A histidine on a loop just beyond a helix is the most distinctive residue of this site, offering both a ring to pack against and nitrogens for hydrogen bonds. The target is a PadR-like transcriptional regulator from Thomasclavelia, and the binder is a nanobody. Every structure and binding effect here is computed, not measured.

Target: MAREQYQRLTEPMFYLLLTVIEENHGYAMMQDIQMLSHNRVKVGNGTMYNLLDRFMNDGIIELTGVEARKKYYKITSKGLELLKQERRLLKQQIDDSDFLEK

Starting nanobody: EVQLVESGGGLVQAGGSLRLSCAASGSISNFVIMGWYRQAPGKQRVVVASITSGGTTYYSNSVKGRFTISRDNAKNTVYLQMNSLKPEDTAVYYCWLFLSSGRRYWGQGTQVTVSS

Structure prediction before any mutation:
Amino acid sequence: MAREQYQRLTEPMFYLLLTVIEENHGYAMMQDIQMLSHNRVKVGNGTMYNLLDRFMNDGIIELTGVEARKKYYKITSKGLELLKQERRLLKQQIDDSDFLEK
Amino acid sequence: EVQLVESGGGLVQAGGSLRLSCAASGSISNFVIMGWYRQAPGKQRVVVASITSGGTTYYSNSVKGRFTISRDNAKNTVYLQMNSLKPEDTAVYYCWLFLSSGRRYWGQGTQVTVSS
């Protein structure tokens, strides 16, 4: 296996990947991010396109089809593992900072 | 596989009230979040209110204190009680559902018009 450098997912990356667990397209993904994040995370068109490009190049998502001029994407098994790993790291940070709630 | 059936929209005078309902047909036992978007003429669609499967609610600043989202688990229905309505609340209101499978569903939207 190639040696992989793990990257942390930024908050926009994390929510974007949640929206492509099932097949999805750009405009709908932006709307889904807003709902899932309770309007905290907003991803503009340019940023969305750059992230999709990067994720495809890194094998994190894949193009699943084009219909009515919309490109559809879905998370890969590599992408799902990165998403799950980020979730684990976030939980670890919560646990490590538990003394703040005492 | 899931259909969202919206009701409760209409024309109302400023200061009045409306209650929107969104009933889900089919299985939503794995839902993550349900809620309402609205889209006013010439504006982007924005989240109005939402409720998670755990009962946590969110309200946009423009509706906080005036709108209340609630859920009837037995009927797979989410409600939006809209009080003290303003002309600025005029929009098409869309019900929205997100499942843990990643699937999402939208209603067709219901028009709310608030006359001054």

Numbering runs sequentially along each chain, with no antibody scheme. That histidine is the target's His38, and the helix before it presents Gln31, Asp32, Gln34, Met35 and Leu36. Mutated residues always belong to the binder, and the residues they contact belong to the target. The starting design is the initial running best.

The first variant puts isoleucine in place of Phe98, a CDR3 residue resting on Leu36. Predicted affinity falls sharply relative to the running best, and no reliable pose emerges. Isoleucine is still hydrophobic, so the loss probably concerns shape: a short, branched side chain cannot cover the same surface as a flat ring.

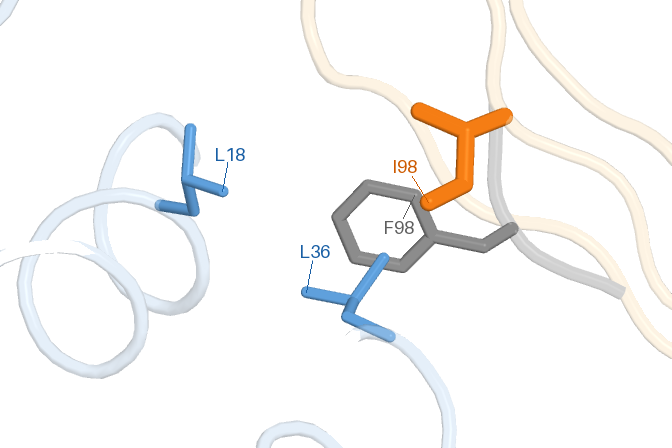
Isoleucine in place of Phe98 near the target's Leu18 and Leu36, with the old side chain gray, the new one orange and target residues blue. The close-ups each come from a single predicted structure, whose polar contacts are dashed; only those that persist from model to model count as bonds in the text.

Next come valine in place of Ile33 (CDR1), serine in place of Thr52 (CDR2) and glycine in place of Ser101 (CDR3). Ile33 lies against Met35, Thr52 grazes His38, and Ser101 brushes Ile21 and Glu22. The model gives improved binding, and all three carry forward. Val33 now meets Leu36 and His38, while Gly101 remains peripheral. The binder's Ser52 and Thr56 pack on His38, and its Ser50 hydrogen-bonds to it. Smaller side chains may let the histidine settle closer, though no single mutation can take the credit.

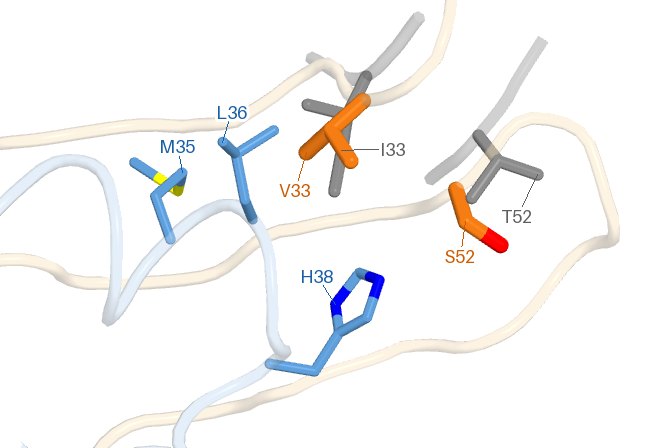
Valine in place of Ile33 and serine in place of Thr52, with the target's Met35, Leu36 and His38.

In CDR2, aspartate goes in place of Gly54, which has no lasting contact, and phenylalanine in place of Thr56, which leans on His38. The pair is predicted to be favorable and joins the running best. Asp54 makes no steady contact either, while Phe56 keeps the packing on His38. An aromatic ring is a plausible partner for histidine, but the contacts do not reveal which mutation helps.

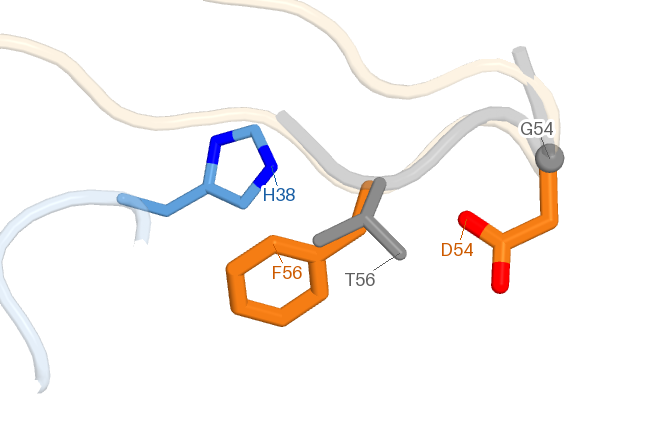
Phenylalanine in place of Thr56 and aspartate in place of Gly54, with the target's His38.

A CDR3 variant has methionine in place of Phe98, lysine in place of Gly102 and alanine in place of Arg104. In the running best, Phe98 covers Leu18 and Leu36, and Gly102 skims Ile21 and Glu22. Arg104 forms a salt bridge with Asp32, packs on Asn24 and makes hydrogen bonds involving backbone atoms with Thr19, Glu22 and Glu23. Computed affinity drops steeply, with no dependable pose. Losing the ring again may be enough, but the three effects cannot be separated.

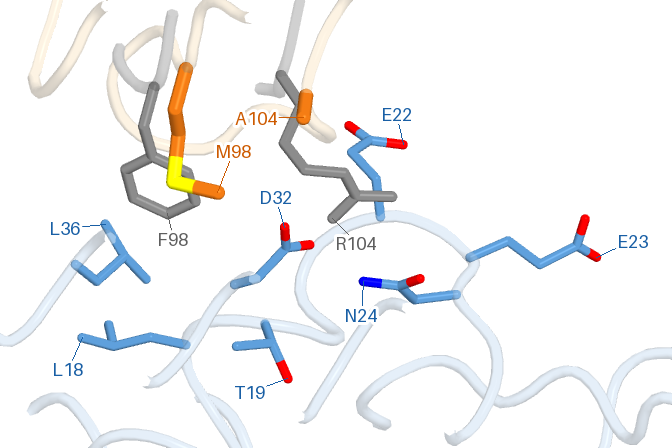
Alanine in place of Arg104 and methionine in place of Phe98, with target residues including Leu18, Glu22, Asp32 and Leu36.

Histidine in place of Ile51, a CDR2 residue just within reach of His38, is paired with glutamate in place of Arg104, the partner of Asp32. Modelled binding is badly impaired, and the complex has no convincing arrangement. Glutamate would bring negative charge near Asp32 and Glu22, while histidine might disturb the packing that supports CDR2.

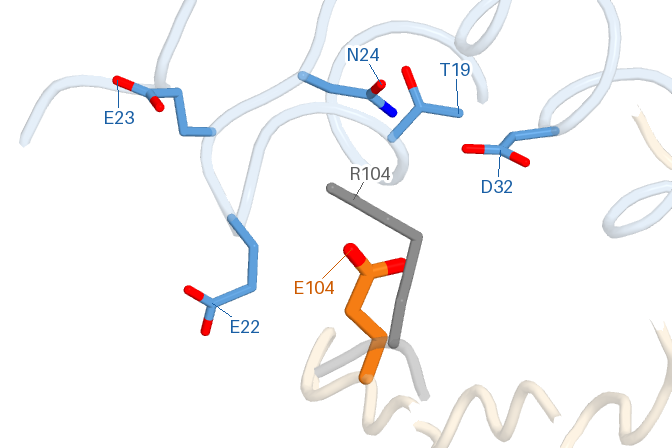
Glutamate in place of Arg104, with the target's Thr19, Glu22, Glu23, Asn24 and Asp32.

Another variant combines isoleucine in place of Phe56, phenylalanine in place of Gly101 and valine in place of Arg104. The old residues respectively pack on His38, graze Ile21 and pair with Asp32. The prediction is strongly unfavorable, with no trustworthy pose. Valine cannot hydrogen-bond to Asp32 through its side chain, and a ring at 101 could crowd the loop, though neither explanation is isolated.

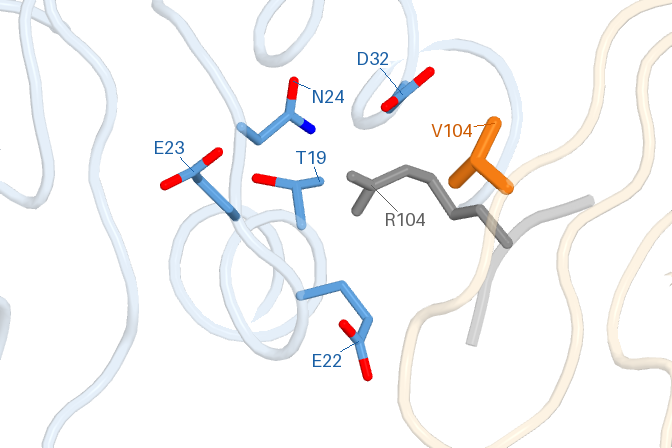
Valine in place of Arg104, with the target's Thr19, Glu22, Glu23, Asn24 and Asp32.

Now take aspartate in place of Ser50, tyrosine in place of Trp96 and proline in place of Gly102. Ser50 touches Met35 and hydrogen-bonds to His38, Trp96 in CDR3 spans Asp32, Met35 and Leu36, and Gly102 lies at the edge by Ile21 and Glu22. Predicted affinity is much lower, and the pose is unresolved. A charge beside Met35, a smaller ring on the helix or a stiffened loop could each be responsible.

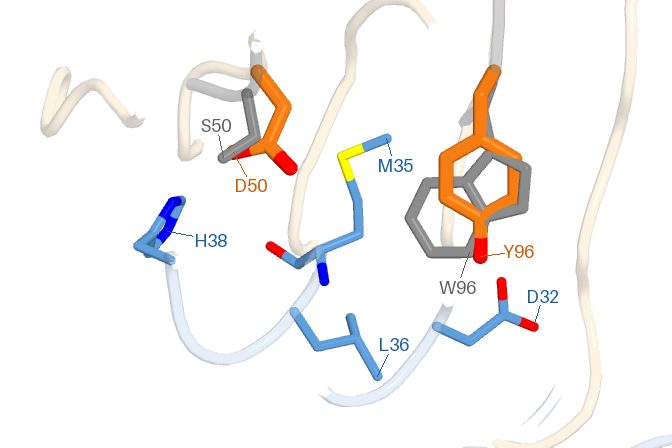
Tyrosine in place of Trp96 and aspartate in place of Ser50, laid onto the earlier design's pose with the target's Asp32, Met35, Leu36 and His38.

The following variant has lysine in place of the binder's Gly35 (CDR1), serine in place of Tyr58 (CDR2) and arginine in place of Phe98. The glycine hardly reaches the target's Met35, Tyr58 hydrogen-bonds to Gln34 and lies against His38 and Asn39, and Phe98 covers both leucines. The model shows severely impaired binding and cannot place the nanobody with confidence. Removing two rings while adding two long, charged side chains probably suits this hydrophobic patch poorly.

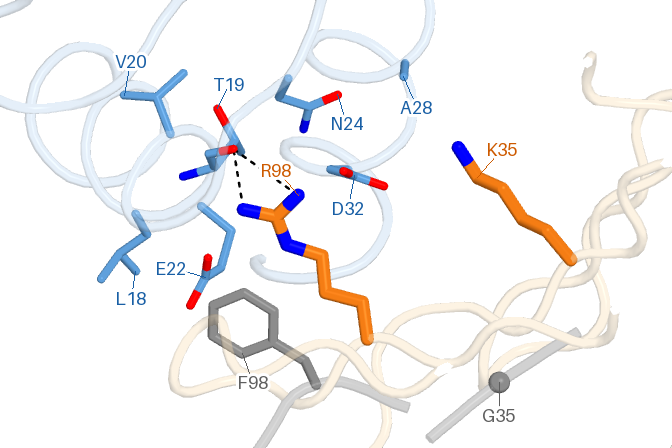
Arginine in place of Phe98 and lysine in place of the binder's Gly35, with target residues including Leu18, Glu22, Ala28 and Asp32.

Asparagine in place of Tyr58 comes with alanine in place of Gly101 and tyrosine in place of Gly102. Tyr58 contacts Gln34, His38 and Asn39, whereas the glycines only skirt the loop around Ile21. The combination is computed to be very unfavorable and yields no reliable pose. Asparagine offers less packing surface than tyrosine, and replacing both glycines may restrict how CDR3 bends.

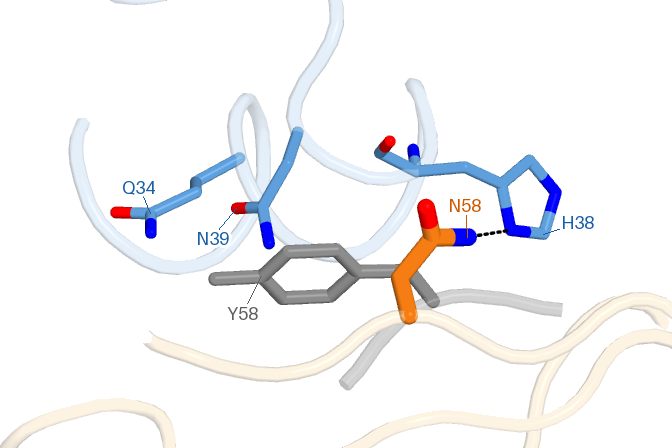
Asparagine in place of Tyr58, with the target's Gln34, His38 and Asn39.

Isoleucine in place of Phe56, which rests on His38, is then tried alone. Predicted affinity roughly matches the running best, which keeps its phenylalanine. Ile56 still packs on His38. Elsewhere, the binder's Tyr58 gains packing on Gln34 and its Tyr37 loses a hydrogen bond to the Gln31 backbone. Position 56 apparently needs no ring, so the earlier loss with this mutation more likely came from positions 101 or 104.

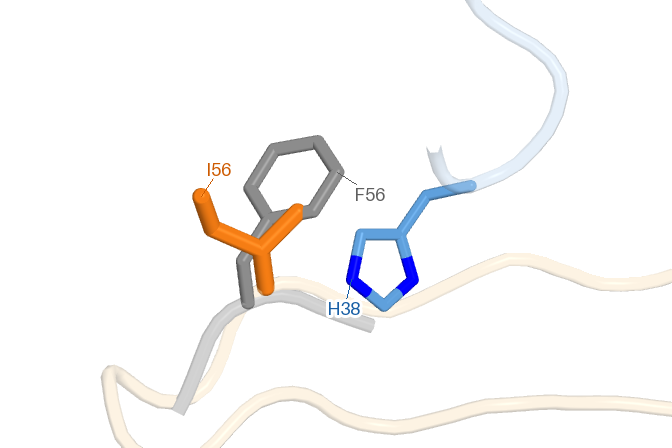
Isoleucine in place of Phe56, with the target's His38.

Serine in place of Arg104 alters the residue that bridges to Asp32 and contacts Thr19, Glu22, Glu23 and Asn24. Modelled binding improves, making this the running best. Ser104 hydrogen-bonds to Asp32, as does the binder's Trp96, while its Val47 gains Asn39 and its Trp106 gains Gln31. The binder's Tyr37 loses a hydrogen bond to Asp32, and its Gln44 and Arg45 let go of Tyr27.

The salt bridge is evidently dispensable. A compact hydrogen-bond donor may satisfy Asp32 while letting the nanobody seat differently. Alanine, glutamate and valine lack such a side-chain donor, although each came with other mutations.

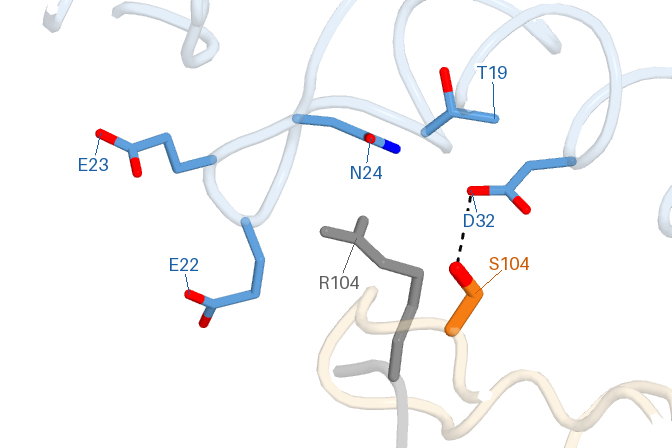
Serine in place of Arg104, with the target's Thr19, Glu22, Glu23, Asn24 and Asp32.

With methionine in place of Phe56 and leucine in place of Phe98, the rings on His38 and Leu36 are both exchanged. The predicted effect is highly unfavorable, with no settled pose. Since position 56 tolerates isoleucine and position 98 does not, Leu98 is the likelier cause.

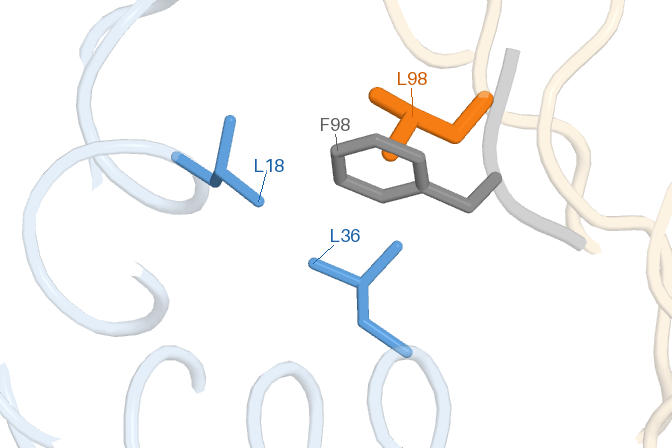
Leucine in place of Phe98, with the target's Leu18 and Leu36.

Leucine in place of Val33, which touches Leu36 and His38, accompanies serine in place of Phe98, the binder's neighboring contact on Leu36. Computed affinity falls a long way, and no credible pose is found. Serine would leave hydrophobic surface uncovered, and leucine may be too large for the space by His38.

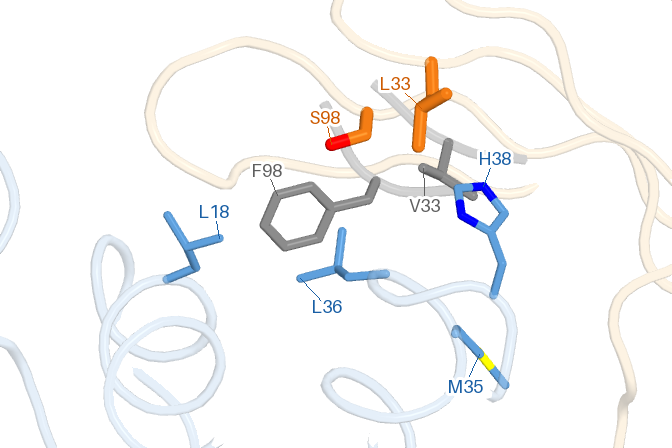
Leucine in place of Val33 and serine in place of Phe98, with the target's Leu18, Met35, Leu36 and His38.

Back in CDR2, threonine goes in place of Ser50, which hydrogen-bonds to His38, and asparagine in place of Phe56, which packs on it. The model leaves binding essentially unaltered, and neither is kept. Thr50 preserves the hydrogen bond and adds packing on Met35, while Asn56 only grazes His38. The binder's Trp106 picks up Ala28, and its Tyr37 loses the bond to the Gln31 backbone. These changes may offset one another, or each may matter little.

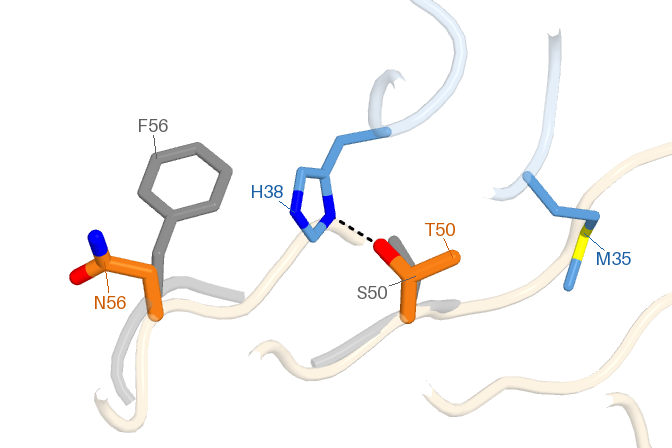
Threonine in place of Ser50 and asparagine in place of Phe56, with the target's Met35 and His38.

Valine in place of Gly102 adds a side chain where CDR3 only brushes Leu18, Ile21 and Glu22. The prediction is strongly unfavorable. Val102 just reaches Glu22, the binder's Arg103 loses its packing on that residue, and the binder's Val32 gains Leu36. These shifts seem small for such a loss, suggesting that the loop needs glycine's backbone freedom or lack of bulk.

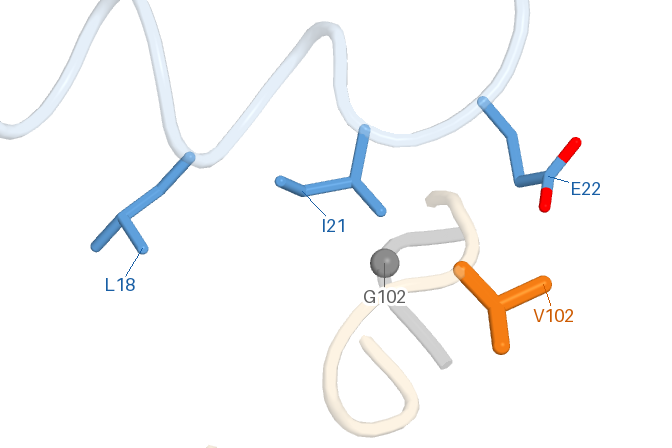
Valine in place of Gly102, with the target's Leu18, Ile21 and Glu22.

Lysine in place of Trp96 is paired with glutamine in place of the lightly touching Gly102. The tryptophan hydrogen-bonds to Asp32 and packs across Asp32, Met35 and Leu36. Predicted affinity is far below the running best, with no dependable pose. Lysine could pair with aspartate but lacks tryptophan's broad face, and losing the glycine may contribute as well.

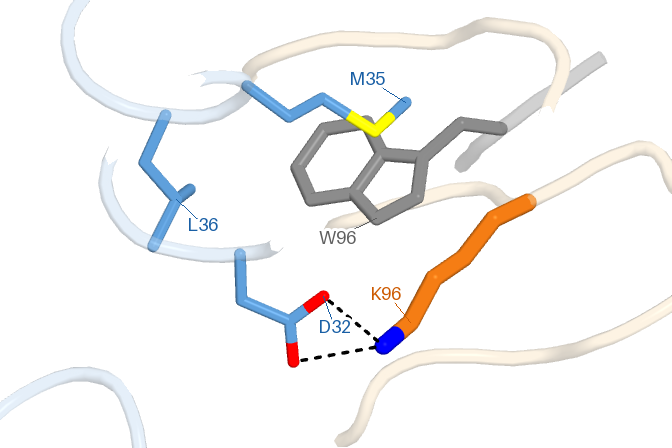
Lysine in place of Trp96, with the target's Asp32, Met35 and Leu36.

Histidine in place of Gly102 again changes the residue skimming Leu18, Ile21 and Glu22. Modelled binding is impaired, though less than with valine. His102 keeps only a faint contact with Glu22. The contacts explain little, but a tight turn might tolerate histidine better than valine, which branches right beside the backbone.

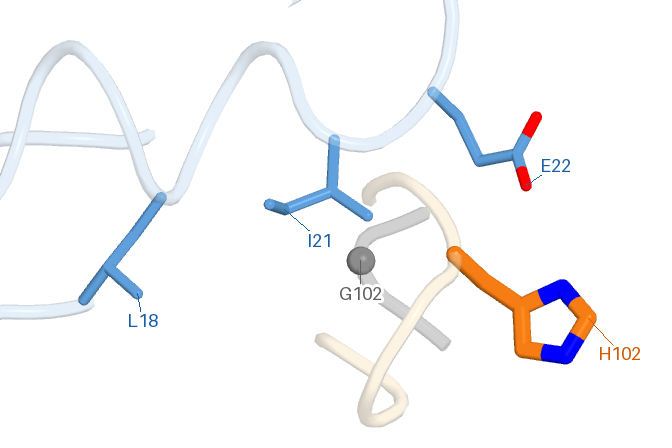
Histidine in place of Gly102, with the target's Leu18, Ile21 and Glu22.

Arginine in place of Phe98, the ring on Leu36, is tried by itself. It is predicted to be very unfavorable, and no reliable pose results. A flexible, charged side chain is probably a poor match for the leucine surface, consistent with the losses in every other variant lacking this phenylalanine.

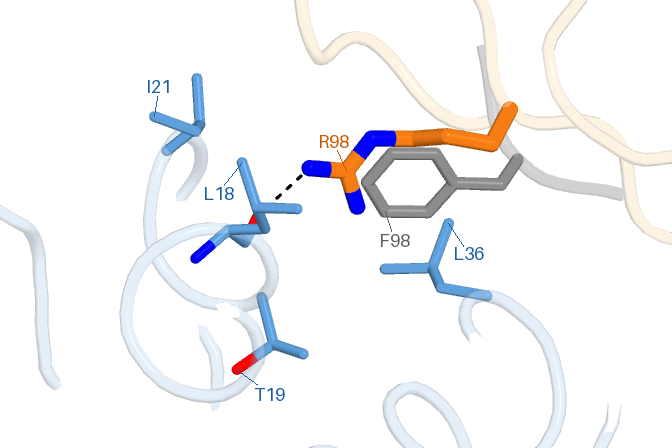
Arginine in place of Phe98, with the target's Leu18, Thr19, Ile21 and Leu36.

The best design overall is the variant that introduces Ser104, and it also carries Val33, Ser52, Asp54, Phe56 and Gly101. Its predicted binding is far better than the starting nanobody's, and its interface is modelled with confidence.

Final nanobody: EVQLVESGGGLVQAGGSLRLSCAASGSISNFVVMGWYRQAPGKQRVVVASISSDGFTYYSNSVKGRFTISRDNAKNTVYLQMNSLKPEDTAVYYCWLFLSGGRSYWGQGTQVTVSS

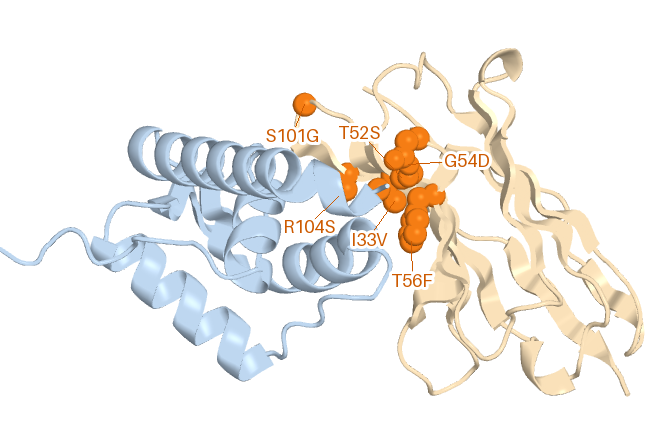
The whole final complex, with the target pale blue, the binder pale orange and side chains that differ from the start shown as orange spheres.

The predictions favor broad aromatic cover on the target's helix, with the binder's Phe98 on Leu36 and its Trp96 across Asp32, Met35 and Leu36. The case for Phe98 is firmer, because Trp96 is never changed alone. The framework residues Tyr37, Val47 and Trp106 extend that cover over the target's Gln31, Gln34, Met35 and Asn39, although none is tested by mutation.

At the target's Asp32, the predictions prefer serine to arginine at binder position 104, while the binder's Arg103 forms a salt bridge with Glu22. Around the target's His38, they favor small residues at 33 and 52 (tested as a group), a serine or threonine hydroxyl at 50, and tyrosine at 58, which also hydrogen-bonds to Asn39. Position 56 is comparatively forgiving.

The clearest things to avoid are aliphatic or charged replacements for Phe98 and a side chain at 102, where glycine matters despite hardly touching the target. Acidic or nonpolar residues at 104, and replacements for Trp96, Tyr58 or Gly101, also look risky, though that evidence comes only from combined mutations.